# Fitting a minibinder to the helical face of a Pseudomonas Hpt protein

The surface this minibinder covers is a patch of neighboring helices on an Hpt domain-containing protein from Pseudomonas. Leucine, isoleucine and methionine side chains make its middle oily, while aspartates and small polar residues line the edges.

Target sequence: MTTAHLDPDVLATLRDIMGEDQFPVLVHTYLSDSEHRLALLLAATDARALRDAAHSFKGSSCNMGAAHLAQLCGELEHLPVEAPAQWVADLQAKIVVEFTAVREGFLAILDRSPPP

Starting binder: MFRRLKRRYKRFLRRIIRAGKKGKKSKKERYKEVFEILKEWREEVKEEIKEFKKESKHLSPEEAKKEEKKILQLFYNMFMEMLDFINDALDED

Here is the predicted structure of the unmutated complex.
């Protein structure tokens, strides 16, 4: 199972490390953590808070094989301080859409692995 | 419980940093060594989860769920930190 939103080689590696019993736990924890990070990113009122949230979200998404989501977070992280507010809002909206697709991809992967 | 886990985690993190360092070993060899260390850490996490479940039998279902979420978040944070170091060390090649 592969999607344009998730790197199958990274997922295979994570599954090998965690094993079938803990891989779902890793995925669910990533999704819950990411919902929190996204909320912080959308609520940020200053450039430092925004950059910190984007940086953290970028790192975890890269580790989990969500390369495009990580790229969007990186673009947001590296916007100049004087960037128009609309550029920030546009990237935030893209991140919401991409994370939604990433979440759906992970949930589809977990649905194909029924519990023992 | 968590203090013993944190000490063990630091030992594993040091092993990962050492194994990931650029040297005579190829990038592929360093990935393999680091991933074996991660699998060992995974077994430690498994044992800690078992111990948590034994120690949490006195909690209500709601309290147990909250405490379980905390420990799972802790393991996740540790795992992400290990992966960050791996990616940083190996991307320098």

Every structure and binding outcome here comes from a computer prediction, not an experiment.

The binder begins with helices 2 and 3 against the target. Helix 2 covers the region around target D16, I17 and M18, and helix 3 stretches from target V25 across L26 to N63. Each variant is built from the baseline, meaning the best design so far, and compared with it. All swaps are in the binder.

## Around the target's D16 and I17

The K21->R variant is predicted to bind about as well as the starting design, which stays the baseline. This position lies in a binder loop, where neither positively charged side chain keeps contact with the target.

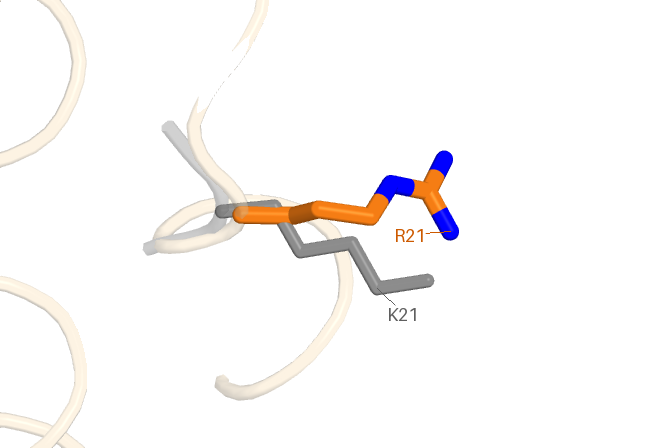
The K21->R swap, with the old side chain gray and the new one orange; target residues, blue in close-ups, are too distant to appear here. Each close-up shows one of several predicted models, with close polar atoms joined by dashes; only those that persist from model to model count as bonds in the text.

L38->Y is disfavored by the calculation. On helix 2, both the leucine and its replacement rest against target I17. Tyrosine brings a rigid ring and a hydroxyl without finding another partner, so the extra bulk may simply fit less comfortably.

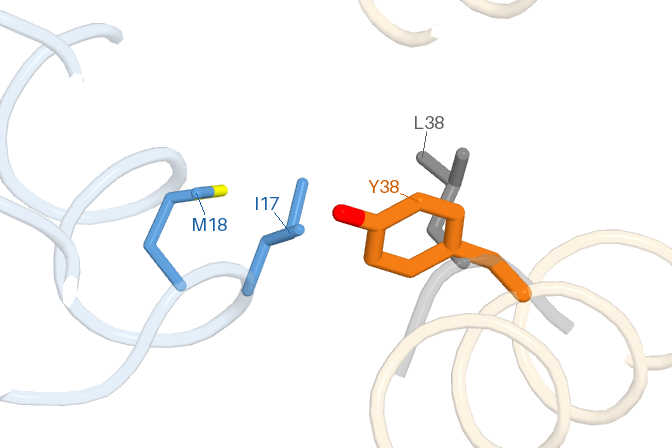
L38->Y beside target I17 and M18.

With F35->G/F79->V, predicted binding is far worse. In the baseline, F35 on helix 2 covers target T13 and I17, and F79 on helix 3 reaches target L14, I17, M18 and L26. Without these rings, the binder cannot be placed reliably. Lost hydrophobic surface is a likely cause, though the two swaps cannot be judged separately.

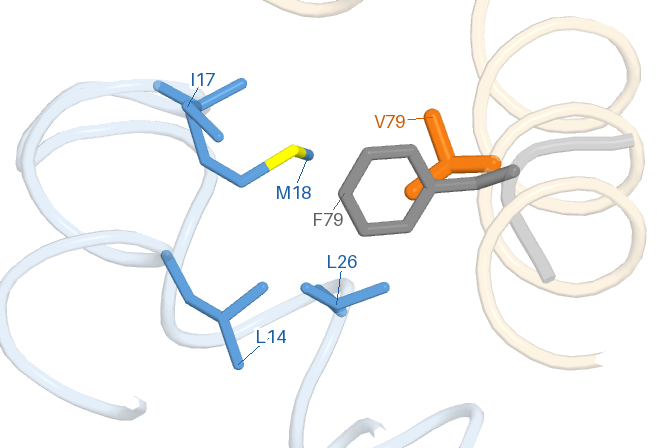
F79->V among target L14, I17, M18 and L26.

The calculation strongly disfavors K39->G. This helix 2 lysine lies against target D16 and I17 and forms a salt bridge, a pairing of opposite charges, with D16. Glycine keeps none of this, and binder R42 also loses contact with target Q22. The flexibility of glycine may add to the cost by loosening the helix.

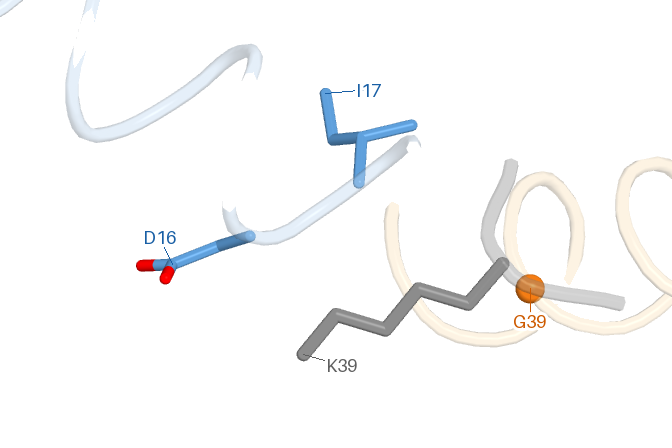
K39->G next to target D16 and I17.

## Helix 3, from the target's V25 to N63

L72->N/F79->L is predicted to bind better, and both swaps enter the baseline. Binder N72 sits against target V25 just as the leucine did. Binder L79 keeps target L26 but gives up the ring's contacts with L14, I17 and M18, while binder R42 parts from target Q22.

Shrinking contacts do not explain a gain. Leucine might settle more easily between the helices, or asparagine might suit a partly exposed edge, but neither swap is tested alone.

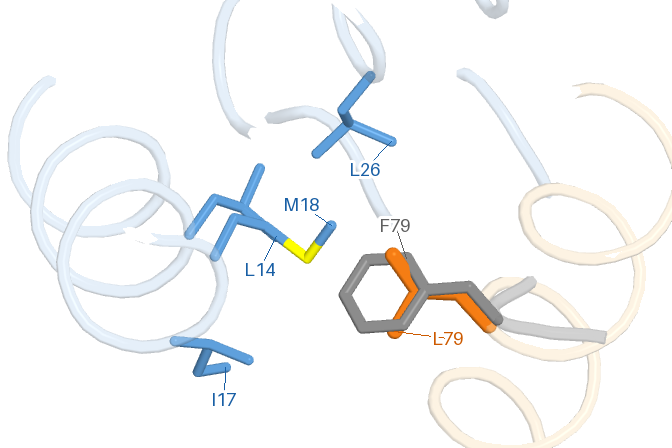
F79->L with target L14, I17, M18 and L26.

For L83->P, the prediction is much worse binding. The leucine on helix 3 leans on target N63, whereas the proline variant has no dependable placement on the target. Proline lacks the backbone NH needed for helical hydrogen bonding, so it probably distorts this helix.

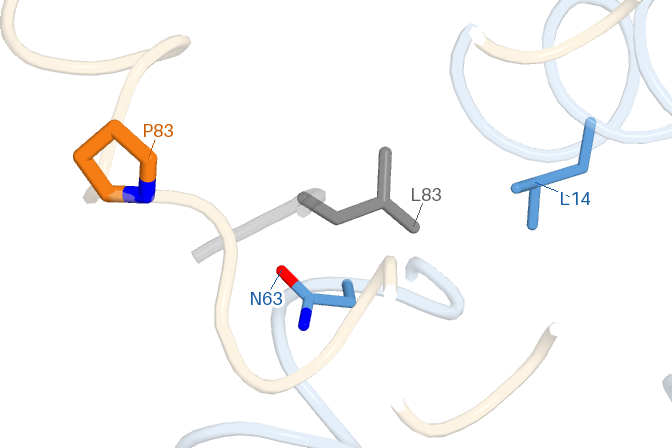
L83->P laid onto the earlier design's pose, near target L14 and N63.

L83->F is disfavored as well. The ring retains target N63 and extends to target L14 and I17, but binder M80 loses its backbone hydrogen bond to N63. A plausible reading is that the larger side chain gains its reach by disturbing the fit nearby.

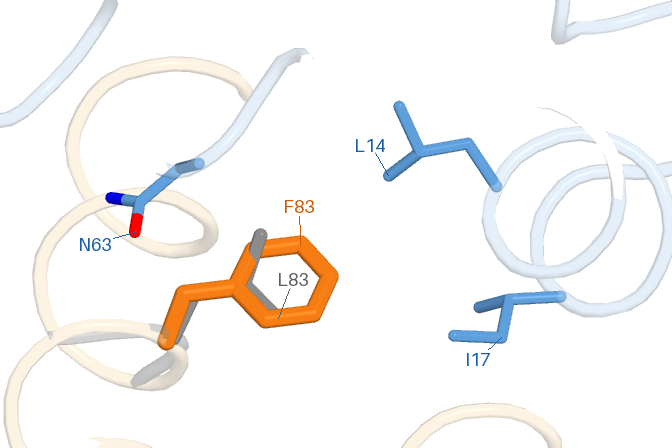
L83->F with target L14, I17 and N63.

The pair I49->V/K65->E leaves the prediction about the same and is not kept. One swap trims a side chain on helix 2 and the other reverses a charge on helix 3. Neither position engages the target steadily, before or after.

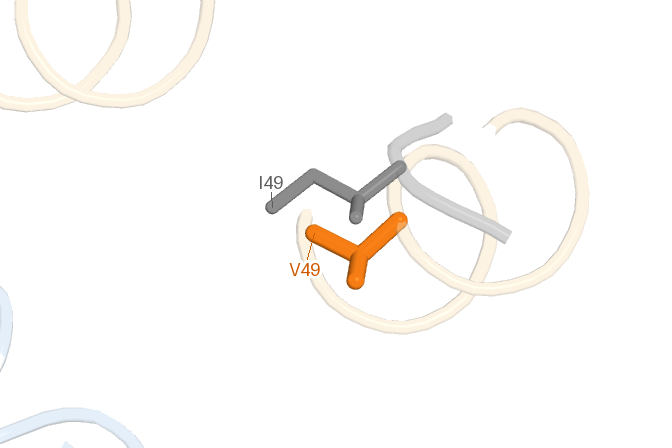
I49->V, with no target residue close enough to show.

## The polar rim and the patch around target L26

K46->H/N72->A/Q73->E is predicted to bind worse. Binder position 46 only grazes target D21 with either side chain. A72 brushes target V25 and T29, where asparagine sat firmly against V25. E73 loses the glutamine's hydrogen bond to target D33 and only skims T29, although binder Y76 gains a hydrogen bond to D33.

Placing glutamate near an aspartate could cause repulsion, but the other swaps may share the blame.

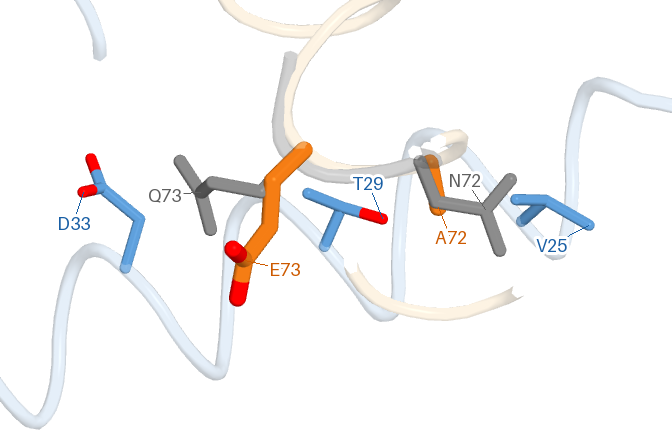
N72->A/Q73->E facing target V25, T29 and D33.

The calculation also disfavors K39->F/R42->W/D84->Y. Binder F39 loses the salt bridge to target D16, and Y84 trades a hydrogen bond to target N63 for a glancing touch. Binder F35 also lets go of target T13.

Binder W42 actually reaches more of the target. The arginine touched M18 and hydrogen-bonded to its backbone, while the tryptophan bonds to the backbone of I17 and M18 and lies against both, plus Q22. The losses elsewhere may outweigh this, and the value of tryptophan alone remains unknown.

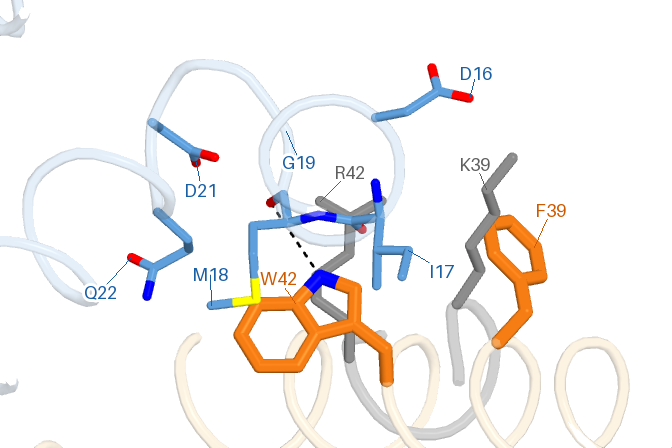
K39->F/R42->W along target D16, I17, M18 and Q22.

L83->V comes out worse in predicted binding. Valine still touches target N63, so the contacts offer no clear reason. It is shorter than leucine and branches next to the backbone, which suits helices less well. Taken with proline and phenylalanine, this suggests that the site needs a medium-sized residue that readily forms a helix.

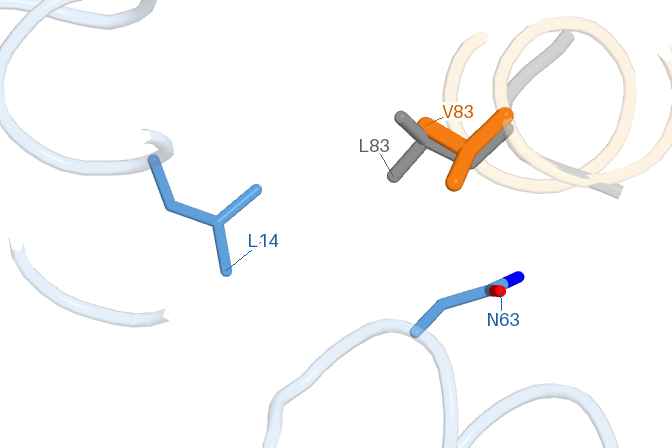
L83->V near target L14 and N63.

L38->I/Y76->E is heavily disfavored. Binder I38 preserves the contact with target I17. On helix 3, Y76 had spread across target L26, T29, Y30 and D33, whereas E76 touches V25 and L26 and hydrogen-bonds to T29.

The whole binder shifts: its F75 meets target M18, its N72 leaves target V25, and its Q73 loses the bond to target D33. Replacing a broad ring with a negative charge near an aspartate is the likelier cause, though the isoleucine may contribute.

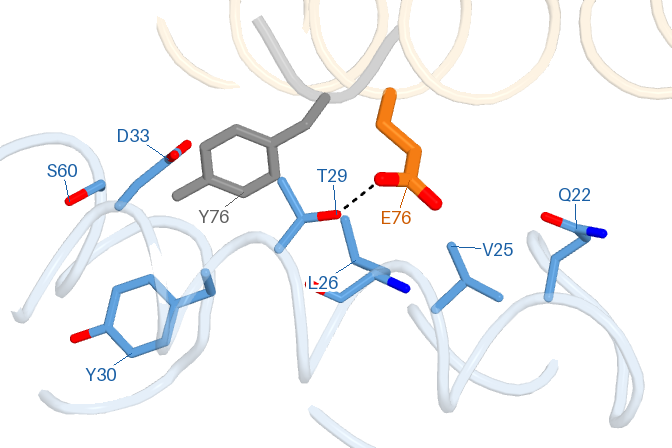
Y76->E amid target V25, L26, T29, Y30 and D33.

E36->R/Y76->F/N87->R is favored by the calculation, and all three swaps carry forward. Binder F76 covers target L26, T29, Y30 and D33 as tyrosine did, so those contacts do not require the hydroxyl. Farther along helix 3, R87 keeps the asparagine's hydrogen bond to target N63 and also reaches target C62. Binder F75 picks up target M18.

Position 36 on helix 2 has no lasting contact either way, but a more positive binder could complement this acidic surface. No single swap can be given the credit.

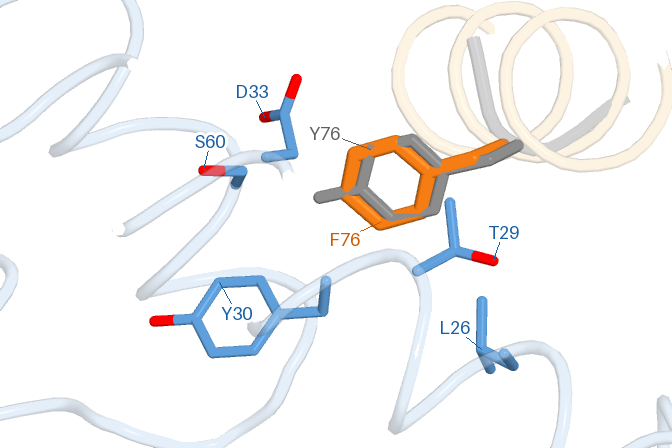
Y76->F against target L26, T29, Y30 and D33.

## The supporting scaffold and the contacts at target N63 and D16

Swapping the binder's own isoleucine, I17->K, makes little difference to predicted binding, and the baseline stands. This residue is on helix 1, where neither the oily side chain nor the charged one holds on to the target.

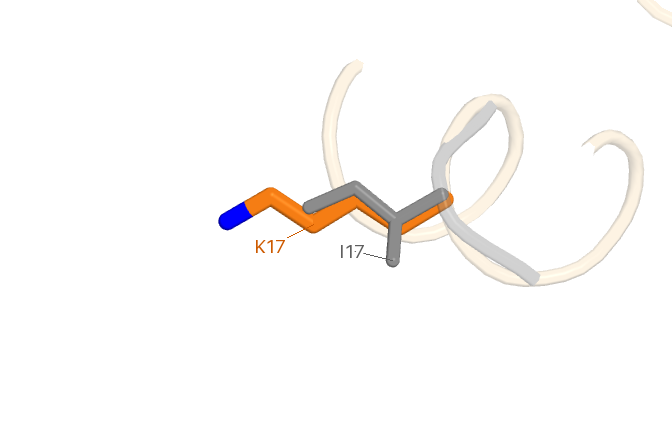
The binder's I17->K swap, with no target residue within drawing range.

K46->N/M80->H is predicted to bind far worse. In this baseline, binder K46 forms a salt bridge with target D21, while asparagine only brushes target Q22. On helix 3, H80 meets target S60, N63 and M64 as methionine did, and a histidine hydrogen bond to N63 replaces the backbone one.

A rigid, polar ring may fill this spot less well than flexible, oily methionine. The missing charge pair could matter too.

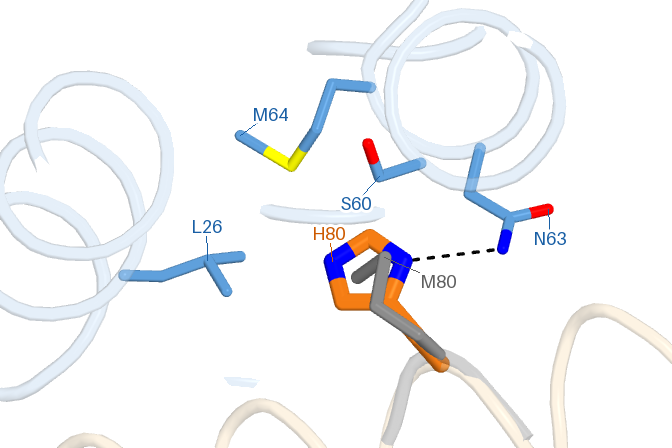
M80->H with target L26, S60, N63 and M64.

The calculation is essentially indifferent to K53->R, so lysine stays. Neither side chain at this helix 2 position has a regular partner on the target. Binder F75 loses its contact with target M18, which suggests that this contact counts for little.

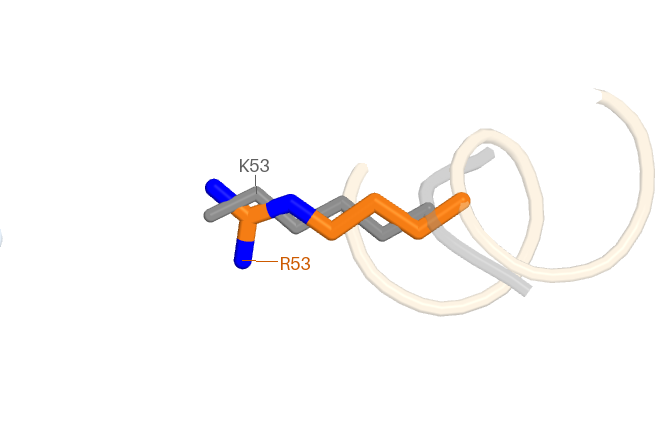
K53->R, with no target residue near enough to draw.

L13->Y is predicted to bind better and becomes part of the baseline. Neither leucine nor tyrosine at this helix 1 position makes sustained contact with the target, and binder F75 again comes away from target M18. The contacts do not account for the gain, though tyrosine could alter how the binder's own helices fit together.

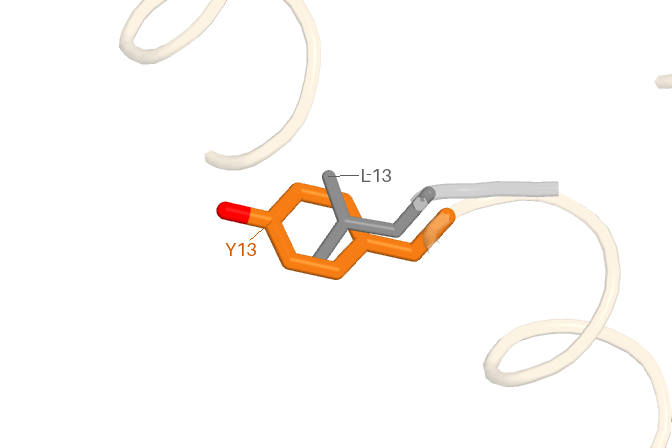
L13->Y, too far from the target for any of its residues to appear.

Reversing a charge with K39->E is disfavored. Lysine lies against target D16 and forms a salt bridge with it, while glutamate keeps no steady contact and would be expected to repel the aspartate. Glycine and phenylalanine also lost this bridge in disfavored variants, supporting the inference that a positive charge is useful here.

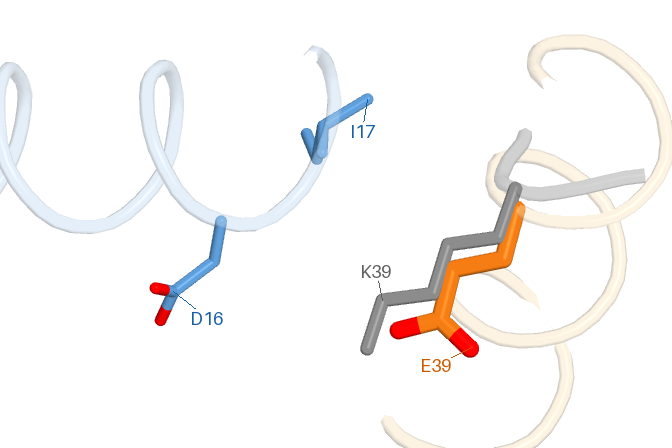
K39->E opposite target D16 and I17.

With D93->A, predicted binding is about unchanged, and the swap is left out. The position is in the binder's terminal loop, where neither aspartate nor alanine stays in touch with the target.

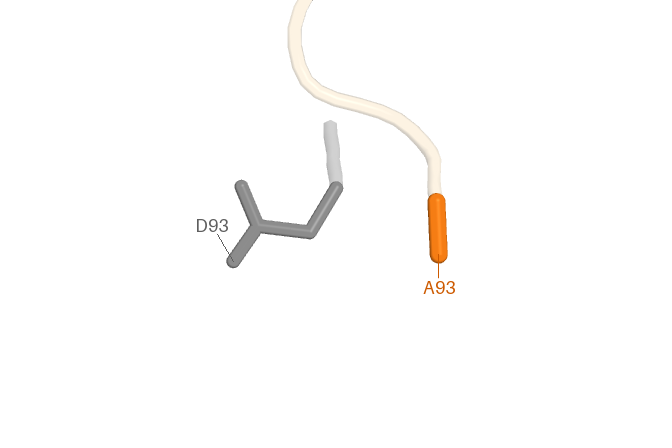
D93->A, with no target residue in range.

## The interface as a whole

The best design carries L13->Y/E36->R/L72->N/Y76->F/F79->L/N87->R. It is predicted to bind far better than the starting binder, and its interface is modelled with confidence.

Final binder: MFRRLKRRYKRFYRRIIRAGKKGKKSKKERYKEVFRILKEWREEVKEEIKEFKKESKHLSPEEAKKEEKKINQLFFNMLMEMLDFIRDALDED

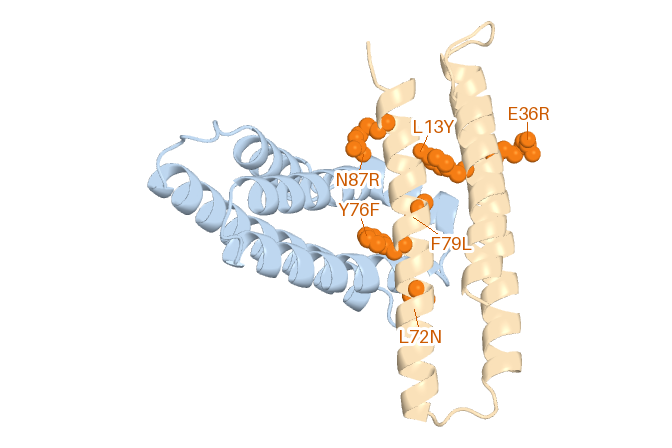
The final complex, with the target pale blue, the binder pale orange and the side chains that differ from the start as orange spheres.

On binder helix 2, the predictions favor a positive K39 opposite target D16, and leucine over tyrosine at position 38 beside target I17. Binder F35 covers target T13 and I17, and binder R42 hydrogen-bonds to the target backbone at I17 and M18, although neither is tested alone.

On helix 3, the favored designs have an aromatic ring at position 76, leucine at 79 against target L26, and flexible M80 against target S60, N63 and M64. The clearest evidence is at binder position 83, where leucine is preferred to phenylalanine, valine and proline. Polar binder residues surround this core: N72 rests on target V25, Q73 hydrogen-bonds to target D33, and D84 and R87 hydrogen-bond to target N63.

The predictions argue against glycine or proline on the contact faces of these helices, and against negative charges facing target D16 or, less certainly, D33. Combined swaps also caution against polar replacements at binder positions 76 and 80. Extra bulk is not reliably rewarded even when it touches more of the target. Overall, the calculations favor intact helices that present a well-fitted oily center, bordered by matching charges and hydrogen bonds.